# Fitting an antibody Fv to a Chitinilyticum DUF1828 protein

The surface this antibody covers runs across several strands, neighboring loops and a helical stretch, mixing acidic side chains with hydrophobic ones. It belongs to a DUF1828 domain-containing protein from Chitinilyticum, and the sequence here may be just one domain of it.

Target: MHNDIELIFSPLQQKYTENDQTVEVCIYRLPDSGWTLEVVDQYNNSTIFDGEFESDQDAFDLFLSEIREQGIESFIGLAPGVVVH

Starting Fv: VH: EVQLQESGPSLVKPSQTLSLTCSVTGDSKAIGMASWIRKFPGNKLEYMGYIRLLGRTQYHPSLKSRISITRDTSKNQHYLQLSSVTTEDTATYYCANFFQVYWGEGTLVTVSA VL: DIVLTQSPATLSVTPGDSVSLSCRASQSVRNRLHWYQQKSHESPRLLIKYASTLASGIPSRFSGSGSGTDFTLSINSVETEDFGMYFCQQHLSNPYTFGGGTKLEIK

In silico complex, binder last:
Amino acid sequence: MHNDIELIFSPLQQKYTENDQTVEVCIYRLPDSGWTLEVVDQYNNSTIFDGEFESDQDAFDLFLSEIREQGIESFIGLAPGVVVH
Amino acid sequence: EVQLQESGPSLVKPSQTLSLTCSVTGDSKAIGMASWIRKFPGNKLEYMGYIRLLGRTQYHPSLKSRISITRDTSKNQHYLQLSSVTTEDTATYYCANFFQVYWGEGTLVTVSA
Amino acid sequence: DIVLTQSPATLSVTPGDSVSLSCRASQSVRNRLHWYQQKSHESPRLLIKYASTLASGIPSRFSGSGSGTDFTLSINSVETEDFGMYFCQQHLSNPYTFGGGTKLEIK
């Protein structure tokens, strides 16, 4: 799928699995911005961290810190298809 | 500083497609990603969905079959399309930046025969 | 869906009073709970993010507390410009949901 914005992706971007749950760790920037950390769960819910990181390693280190302190479950929301009511 | 402004028709007939435009000024992230929220009569707010810088979207499950959120960054615009509208889609429609710090003024859309 | 229940529905106060508004979630939203103000004929304005962090430009008389399922927005010494609607929103799980609102009105 073609993105109409030119993004610069970090080689640290990856899928991360713990306790049989997988998140997509997205680390990217625009040419004129710092790095953005976005964590996407298996249900396509996004956690986007406020602000920008000076380096891609700082973004990944924050992700690892959140995993250590809160567990991968902290990024996991409700499954798609749960109907209101 | 980010500024957003919604535009589009104020009246749409049932079964038609509601199409709205959000014009954005501000930083590069605000141009590339935004949210759409609507407020029904009676003050109920509904988060409809968003588009990310990566180009992926996330939609409210009840709207997923009828909604499309797109962008044209060369025009500094985001778009909402909601197909097969009914009178229950009558609401004030807002665009907001991704972190919902800045909201557009909102535009009332009435769905009526 | 995660349901957010706000109480009371209406709160009538005199300027200078201090008030607390409640938001309760049907399941834990951890700290992914935000508070918005909407005055008549205006767009919503972010007041509190992540349960307790004051948004930029918001007066310090506003504060937020709570985690998990029980959250409170406090206004210390209500001013005349504070009257309007207050909504909580969870941003943990799609669909992201809002509470039904609390109307803060002059007594």
């Amino acid at each position: 799928m073609h993105n109409d914005i030119e993004l610069i992706f970090s080689p640290l971007q990856q899928k991360y699995t713990e306790n049989d749950q997988t998140v997509e760790v997205c680390i990217y920037r625009l040419p004129d911005s710092g790095w953005t950390l976005e964590v996407v769960d298996q249900y396509n819910n996004s956690t986007i961290f406020d602000g920008e990181f000076e380096s891609d390693q700082d973004a990944f280190d924050l992700f690892l810190s959140e995993i250590r302190e809160q567990g991968i479950e902290s990024f996991i929301g409700l499954a798609p298809g749960v109907v209101v009511h | 500083e980010v500024q957003l402004q919604e535009s589009g028709p104020s009246l749409v007939k049932p079964s038609q497609t509601l199409s709205l435009t959000c014009s954005v000024t501000g930083d590069s992230k605000a141009i590339g990603m935004a949210s759409w929220i609507r407020k029904f009569p009676g003050n109920k707010l509904e988060y409809m969905g968003y588009i990310r810088l990566l180009g992926r979207t996330q939609y409210h499950p009840s709207l997923k079959s009828r909604i499309s959120i797109t962008r044209d960054t060369s025009k500094n615009q985001h778009y909402l399309q909601l197909s097969s509208v009914t009178t229950e889609d009558t609401a004030t429609y807002y665009c907001a930046n991704f972190f919902q710090v800045y909201w557009g003024e909102g535009t009332l859309v009435t769905v009526s025969a | 869906d995660i349901v957010l229940t706000q109480s009371p529905a209406t709160l009538s106060v005199t300027p200078g009073d201090s008030v607390s508004l409640s938001c309760r979630a049907s399941q834990s939203v951890r700290n992914r709970l935000h508070w918005y103000q909407q005055k008549s004929h205006e767009s919503p304005r972010l007041l509190i993010k992540y349960a307790s962090t004051l948004a930029s430009g918001i007066p310090s008389r506003f504060s937020g507390s709570g985690s998990g399922t029980d959250f409170t927005l406090s206004i210390n010494s209500v001013e005349t410009e504070d009257f309007g609607m207050y909504f909580c929103q969870q941003h943990l799980s799609n669909p992201y949901t809002f509470g039904g609102g609390t109307k803060l009105e002059i007594k």

Every structure here is a computed model, and every outcome is a prediction rather than a measurement. HC and LC mark the antibody's heavy and light chains, each numbered sequentially. Each mutant is compared with the parent, the best design up to that point.

## 1. LC R30F

Problem: What happens when LC R30F puts an aromatic ring in CDR-L1?

Solution: The change is predicted to stabilize the complex, and this mutant becomes the parent. The arginine only grazes target E73 and S74, whereas phenylalanine packs against both. A flat ring probably covers this helical surface better than a flexible, charged chain. Nearby, LC R32 gains a salt bridge to target E66.

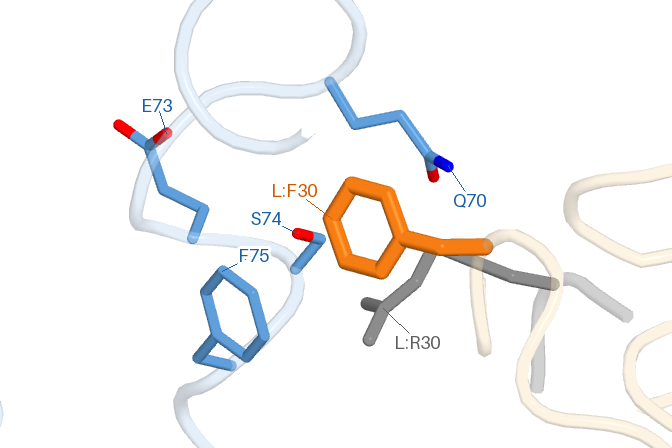
LC R30F beside target Q70, E73, S74 and F75, with the old side chain gray, the new one orange and target residues blue. Only one of the repeated predictions is pictured each time, with dashes for its possible hydrogen bonds; the description keeps to bonds found in a majority of the models.

## 2. LC R32K

Problem: Does it matter which positive residue sits here in CDR-L1, as LC R32K asks?

Solution: It does: lysine is predicted to stabilize the complex and is carried forward. It gives up the salt bridge to target E66 but keeps the hydrogen bond to the S74 backbone and the packing on F75, and adds packing on T47. LC L92 also settles against target F75. The fit of the slimmer side chain seems to outweigh the lost charge pair.

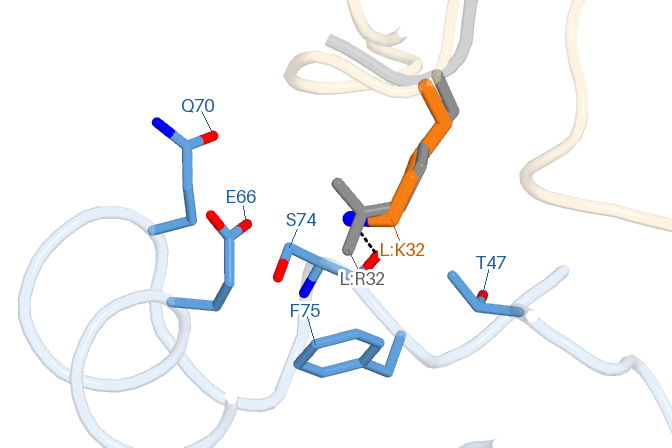
LC R32K with target T47, E66, S74 and F75.

## 3. LC F30Y+S93F

Problem: How does LC F30Y+S93F fare, with a hydroxyl added in CDR-L1 and a ring in CDR-L3?

Solution: The pair is predicted to destabilize the complex strongly. Tyrosine covers target E73 and S74 much as phenylalanine does. LC F93 lies against target G77 and L78 but lacks serine's hydrogen bond to the L78 backbone, and neighboring LC N94 loses its bond to target N45. This casts suspicion on position 93, though the two changes are not separated.

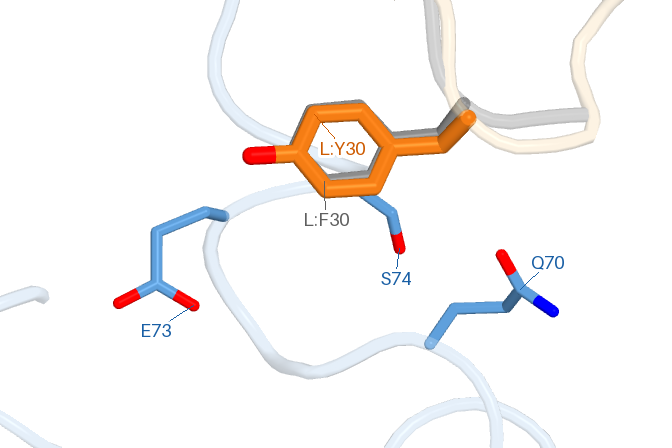
LC F30Y near target Q70, E73 and S74.

## 4. LC F30I+K49H

Problem: What comes of LC F30I+K49H, which alters CDR-L1 and the framework together?

Solution: Strong destabilization is predicted. Isoleucine reaches target S74 but not E73. Histidine, shorter than lysine and mostly uncharged, loses the salt bridge to target D50 and hardly meets that residue. Either loss could contribute.

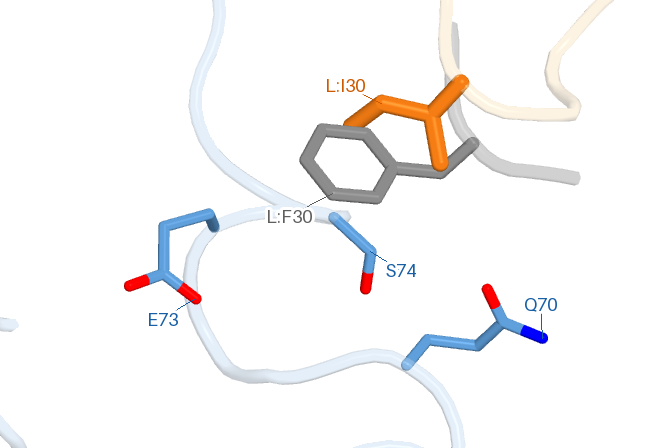
LC F30I near target Q70, E73 and S74.

## 5. HC T57H

Problem: How does CDR-H2 respond to the bulkier side chain of HC T57H?

Solution: Predicted stability stays about level, so the parent stands. The backbone of HC T57 hydrogen-bonds to target N44, while histidine leaves only a glancing contact. That bond appears to contribute little.

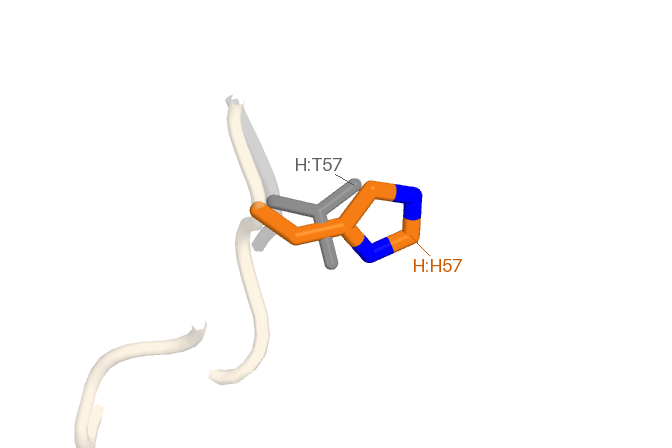
HC T57H, with no target residue near enough to be drawn.

## 6. HC R52T+Q58N

Problem: What if HC R52T+Q58N shortens two CDR-H2 side chains?

Solution: The complex is predicted to be about as stable as before, and neither change is kept. Threonine trades arginine's salt bridge to target E38 and hydrogen bond to N44 for packing on E38 and I48. Asparagine keeps the bond to the target N44 backbone but drops the one to N45. New contacts from HC Y50 to target S46 may help compensate.

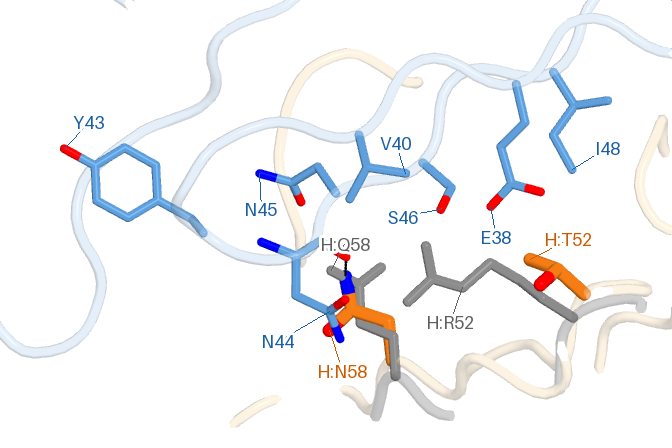
HC R52T+Q58N among target E38, N44, N45, S46 and I48.

## 7. HC R56I

Problem: What does removing a CDR-H2 charge with HC R56I do?

Solution: It makes little difference to predicted stability, and arginine stays. In this parent it merely brushes target E24 and N44, and isoleucine brushes only N44. There seems to be little to lose at this edge of the interface.

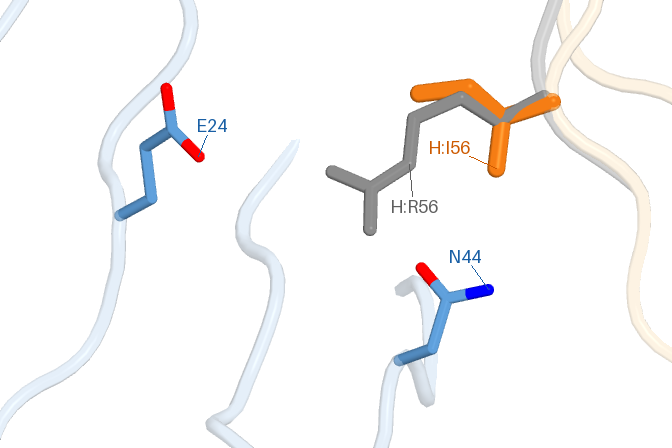
HC R56I near target E24 and N44.

## 8. LC S93Y

Problem: How does LC S93Y, a larger hydroxyl-bearing residue in CDR-L3, compare?

Solution: Tyrosine is predicted to destabilize the complex severely. Serine packs on target G77 and hydrogen-bonds to the L78 backbone, but tyrosine finds no lasting contact. LC Q27 also loses target L78, and LC K32 its bond to target S74. The ring probably cannot fit where serine sits.

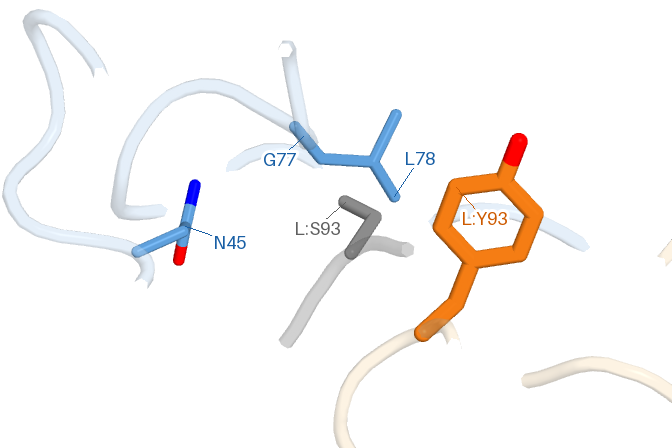
LC S93Y with target N45, G77 and L78.

## 9. LC S93Q

Problem: And what about LC S93Q, which offers a flexible polar side chain?

Solution: This mutant is also predicted to destabilize the complex sharply. Glutamine keeps the bond to the target L78 backbone and packs on G77 and L78, so its own contacts do not explain the result. As with phenylalanine and tyrosine here, however, LC Q27 loses its packing on target L78. The shared problem may be size, with larger residues disturbing how the loops meet.

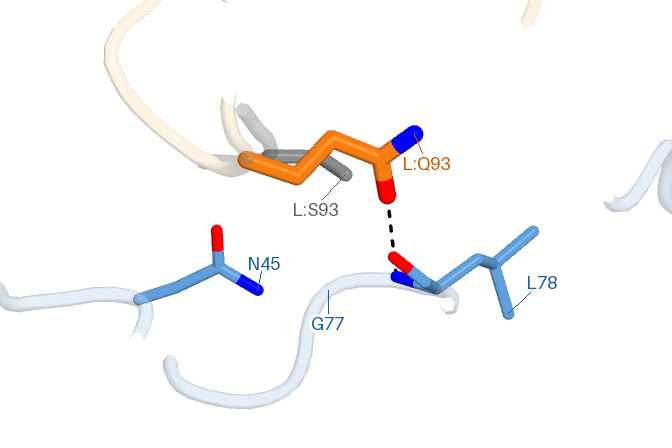
LC S93Q with target N45, G77 and L78.

## 10. LC Y96L

Problem: What follows when LC Y96L makes a CDR-L3 aromatic residue aliphatic?

Solution: Predicted stability hardly moves, and the parent is retained. Tyrosine hydrogen-bonds to the backbone of target S46, while leucine has no persistent contact. The bond looks dispensable.

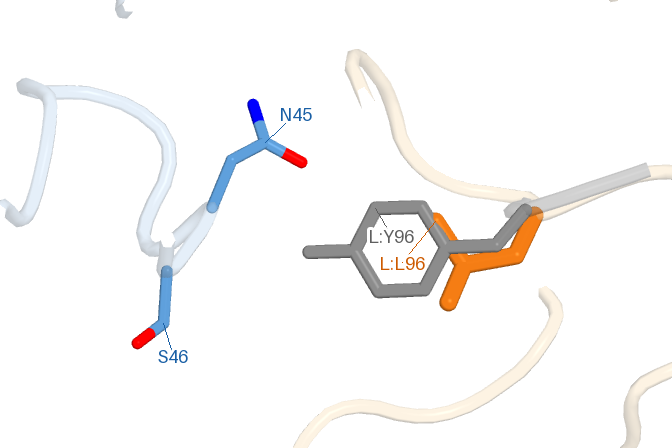
LC Y96L near target N45 and S46.

## 11. HC I31V+LC F30R

Problem: What is the effect of HC I31V+LC F30R, which trims CDR-H1 and restores the starting arginine in CDR-L1?

Solution: Together they are predicted to destabilize the complex markedly. Neither residue at HC 31 holds a contact with the target. LC R30 hydrogen-bonds to the backbones of target E73 and I76, but the ring's packing is gone. Given mutant 1, that loss is the likelier cause, although an indirect effect of valine remains possible.

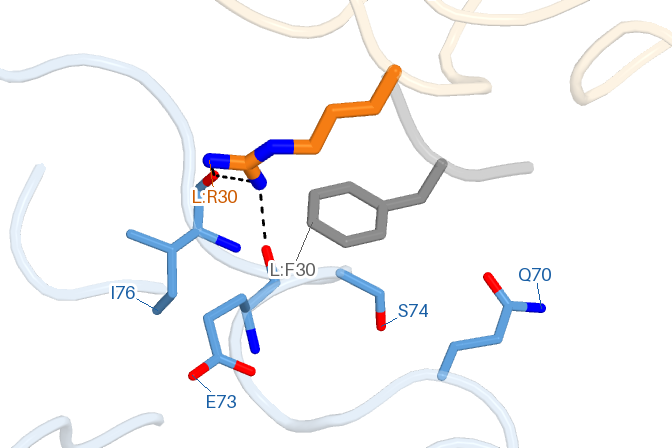
LC F30R with target Q70, E73, S74 and I76.

## 12. HC L54I+LC Q27W

Problem: How does HC L54I+LC Q27W fare, reshaping a CDR-H2 side chain and enlarging one in CDR-L1?

Solution: The combination is predicted to stabilize the complex and becomes the new parent. HC I54 stays on target L7 and F9 but lets go of Y28. LC W27 keeps glutamine's contact with target L78 and extends to V84. A broad ring plausibly suits those hydrophobic residues, but neither change is tested alone, so the credit is shared.

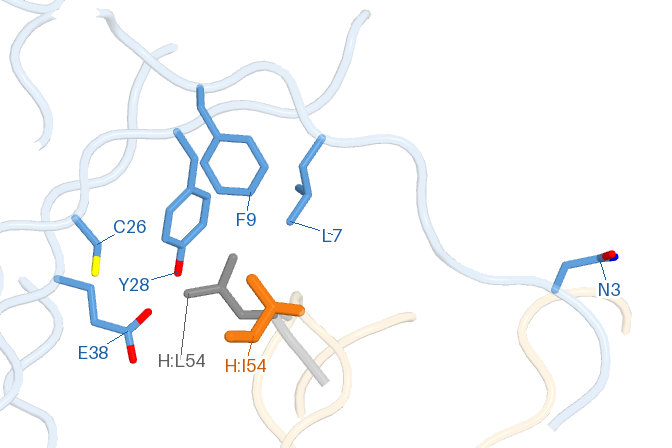
HC L54I among target L7, F9, C26 and Y28.

## 13. HC I31A+LC L92F

Problem: What does HC I31A+LC L92F do by shrinking a CDR-H1 residue and adding a ring to CDR-L3?

Solution: It is predicted to destabilize the complex. HC 31 again makes no lasting target contact, though HC K29 loses its packing on target E52. LC L92 rests on target F75 and I76, whereas phenylalanine shifts to S74, I76 and G77. Leaving F75 may be costly, but alanine could also matter.

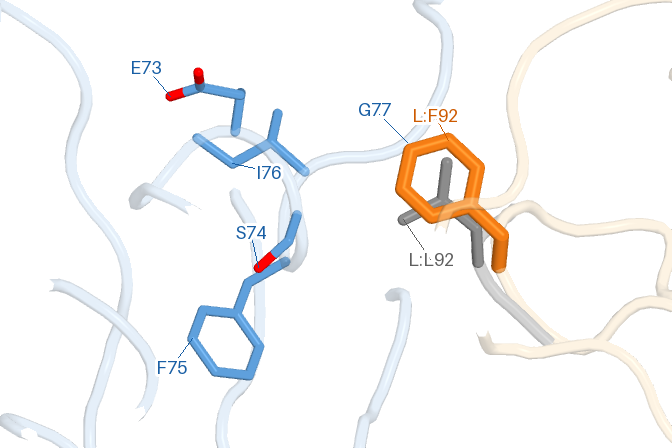
LC L92F with target S74, F75, I76 and G77.

## 14. HC F98L+LC F30M

Problem: What happens when HC F98L+LC F30M replaces rings in CDR-H3 and CDR-L1?

Solution: The models predict that this greatly destabilizes the complex. HC L98 still packs on target I48. LC M30 touches target S74 but not E73, and LC K32 loses both its packing on target T47 and its bond to S74. This fits a preference for phenylalanine at LC 30 without clearing the HC change.

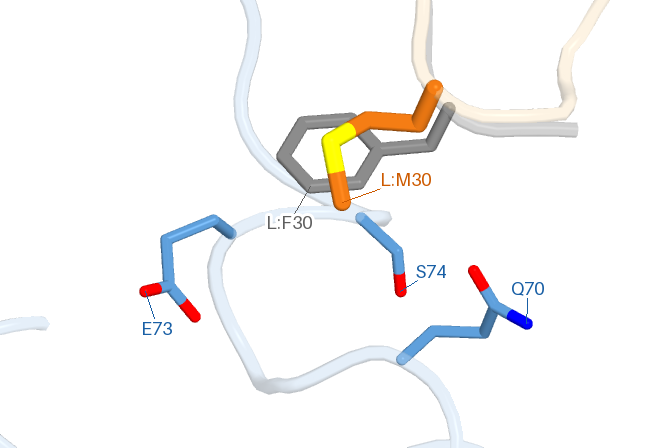
LC F30M near target Q70, E73 and S74.

## 15. LC L92N

Problem: How does LC L92N, a polar residue of similar size, behave in CDR-L3?

Solution: Asparagine is predicted to destabilize the complex. Leucine's packing on target F75 and I76 gives way to faint contacts with N45, S74, I76 and G77. An amide is probably a poor partner for this hydrophobic pair.

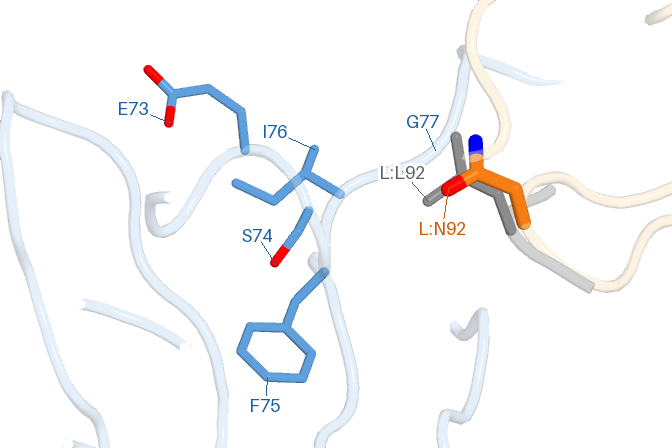
LC L92N with target S74, F75, I76 and G77.

## 16. HC S28A

Problem: What does removing a CDR-H1 hydroxyl with HC S28A do?

Solution: Predicted stability is essentially unchanged, and serine stays. Alanine loses the hydrogen bond to target D32 and only skims L30. Either those contacts matter little, or new bonds from LC D1 and S26 to the target's C-terminal tail offset them.

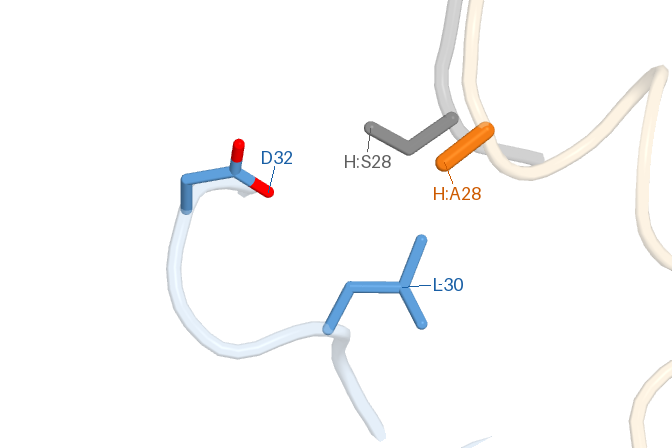
HC S28A near target L30 and D32.

## The resulting design

The best design is mutant 12, carrying HC L54I and LC Q27W+R30F+R32K. Its modeled interface is confident, and it is predicted to form a much more stable complex than the starting Fv.

Final Fv: VH: EVQLQESGPSLVKPSQTLSLTCSVTGDSKAIGMASWIRKFPGNKLEYMGYIRLIGRTQYHPSLKSRISITRDTSKNQHYLQLSSVTTEDTATYYCANFFQVYWGEGTLVTVSA VL: DIVLTQSPATLSVTPGDSVSLSCRASWSVFNKLHWYQQKSHESPRLLIKYASTLASGIPSRFSGSGSGTDFTLSINSVETEDFGMYFCQQHLSNPYTFGGGTKLEIK

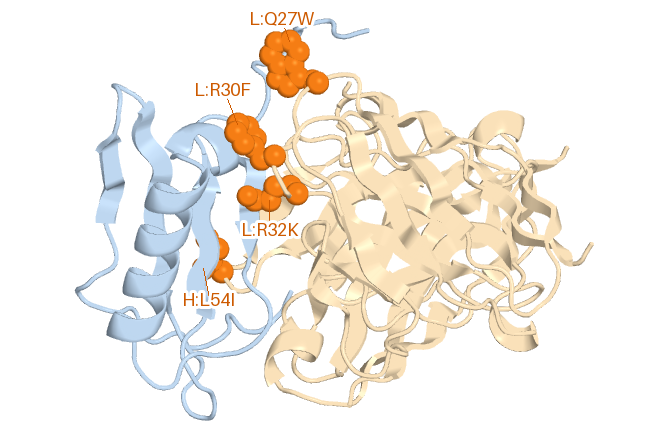
The whole final complex, with the target pale blue, the antibody pale orange and side chains that differ from the start as orange spheres.

## What this target wants

The predictions favor close LC packing along target E73 to L78. That means phenylalanine at LC 30 over E73 and S74, lysine rather than arginine at LC 32 against T47 and F75, and leucine at LC 92 on F75 and I76. LC 93 does best as a small serine, bonded to the target L78 backbone. Tryptophan at LC 27, covering target L78 and V84, is favored together with HC I54 on target L7 and F9.

The modeled interface also rests on HC F98 and F99 against target I48, and on LC K49 paired with target D50, though none is tested alone. Polar contacts from HC 28, 52, 56, 57 and 58 and LC 96 appear more negotiable.

The predictions argue against enlarging LC 93, making LC 92 polar, or giving up the ring at LC 30. On this surface, they tend to reward a snug fit more than an extra salt bridge or hydrogen bond.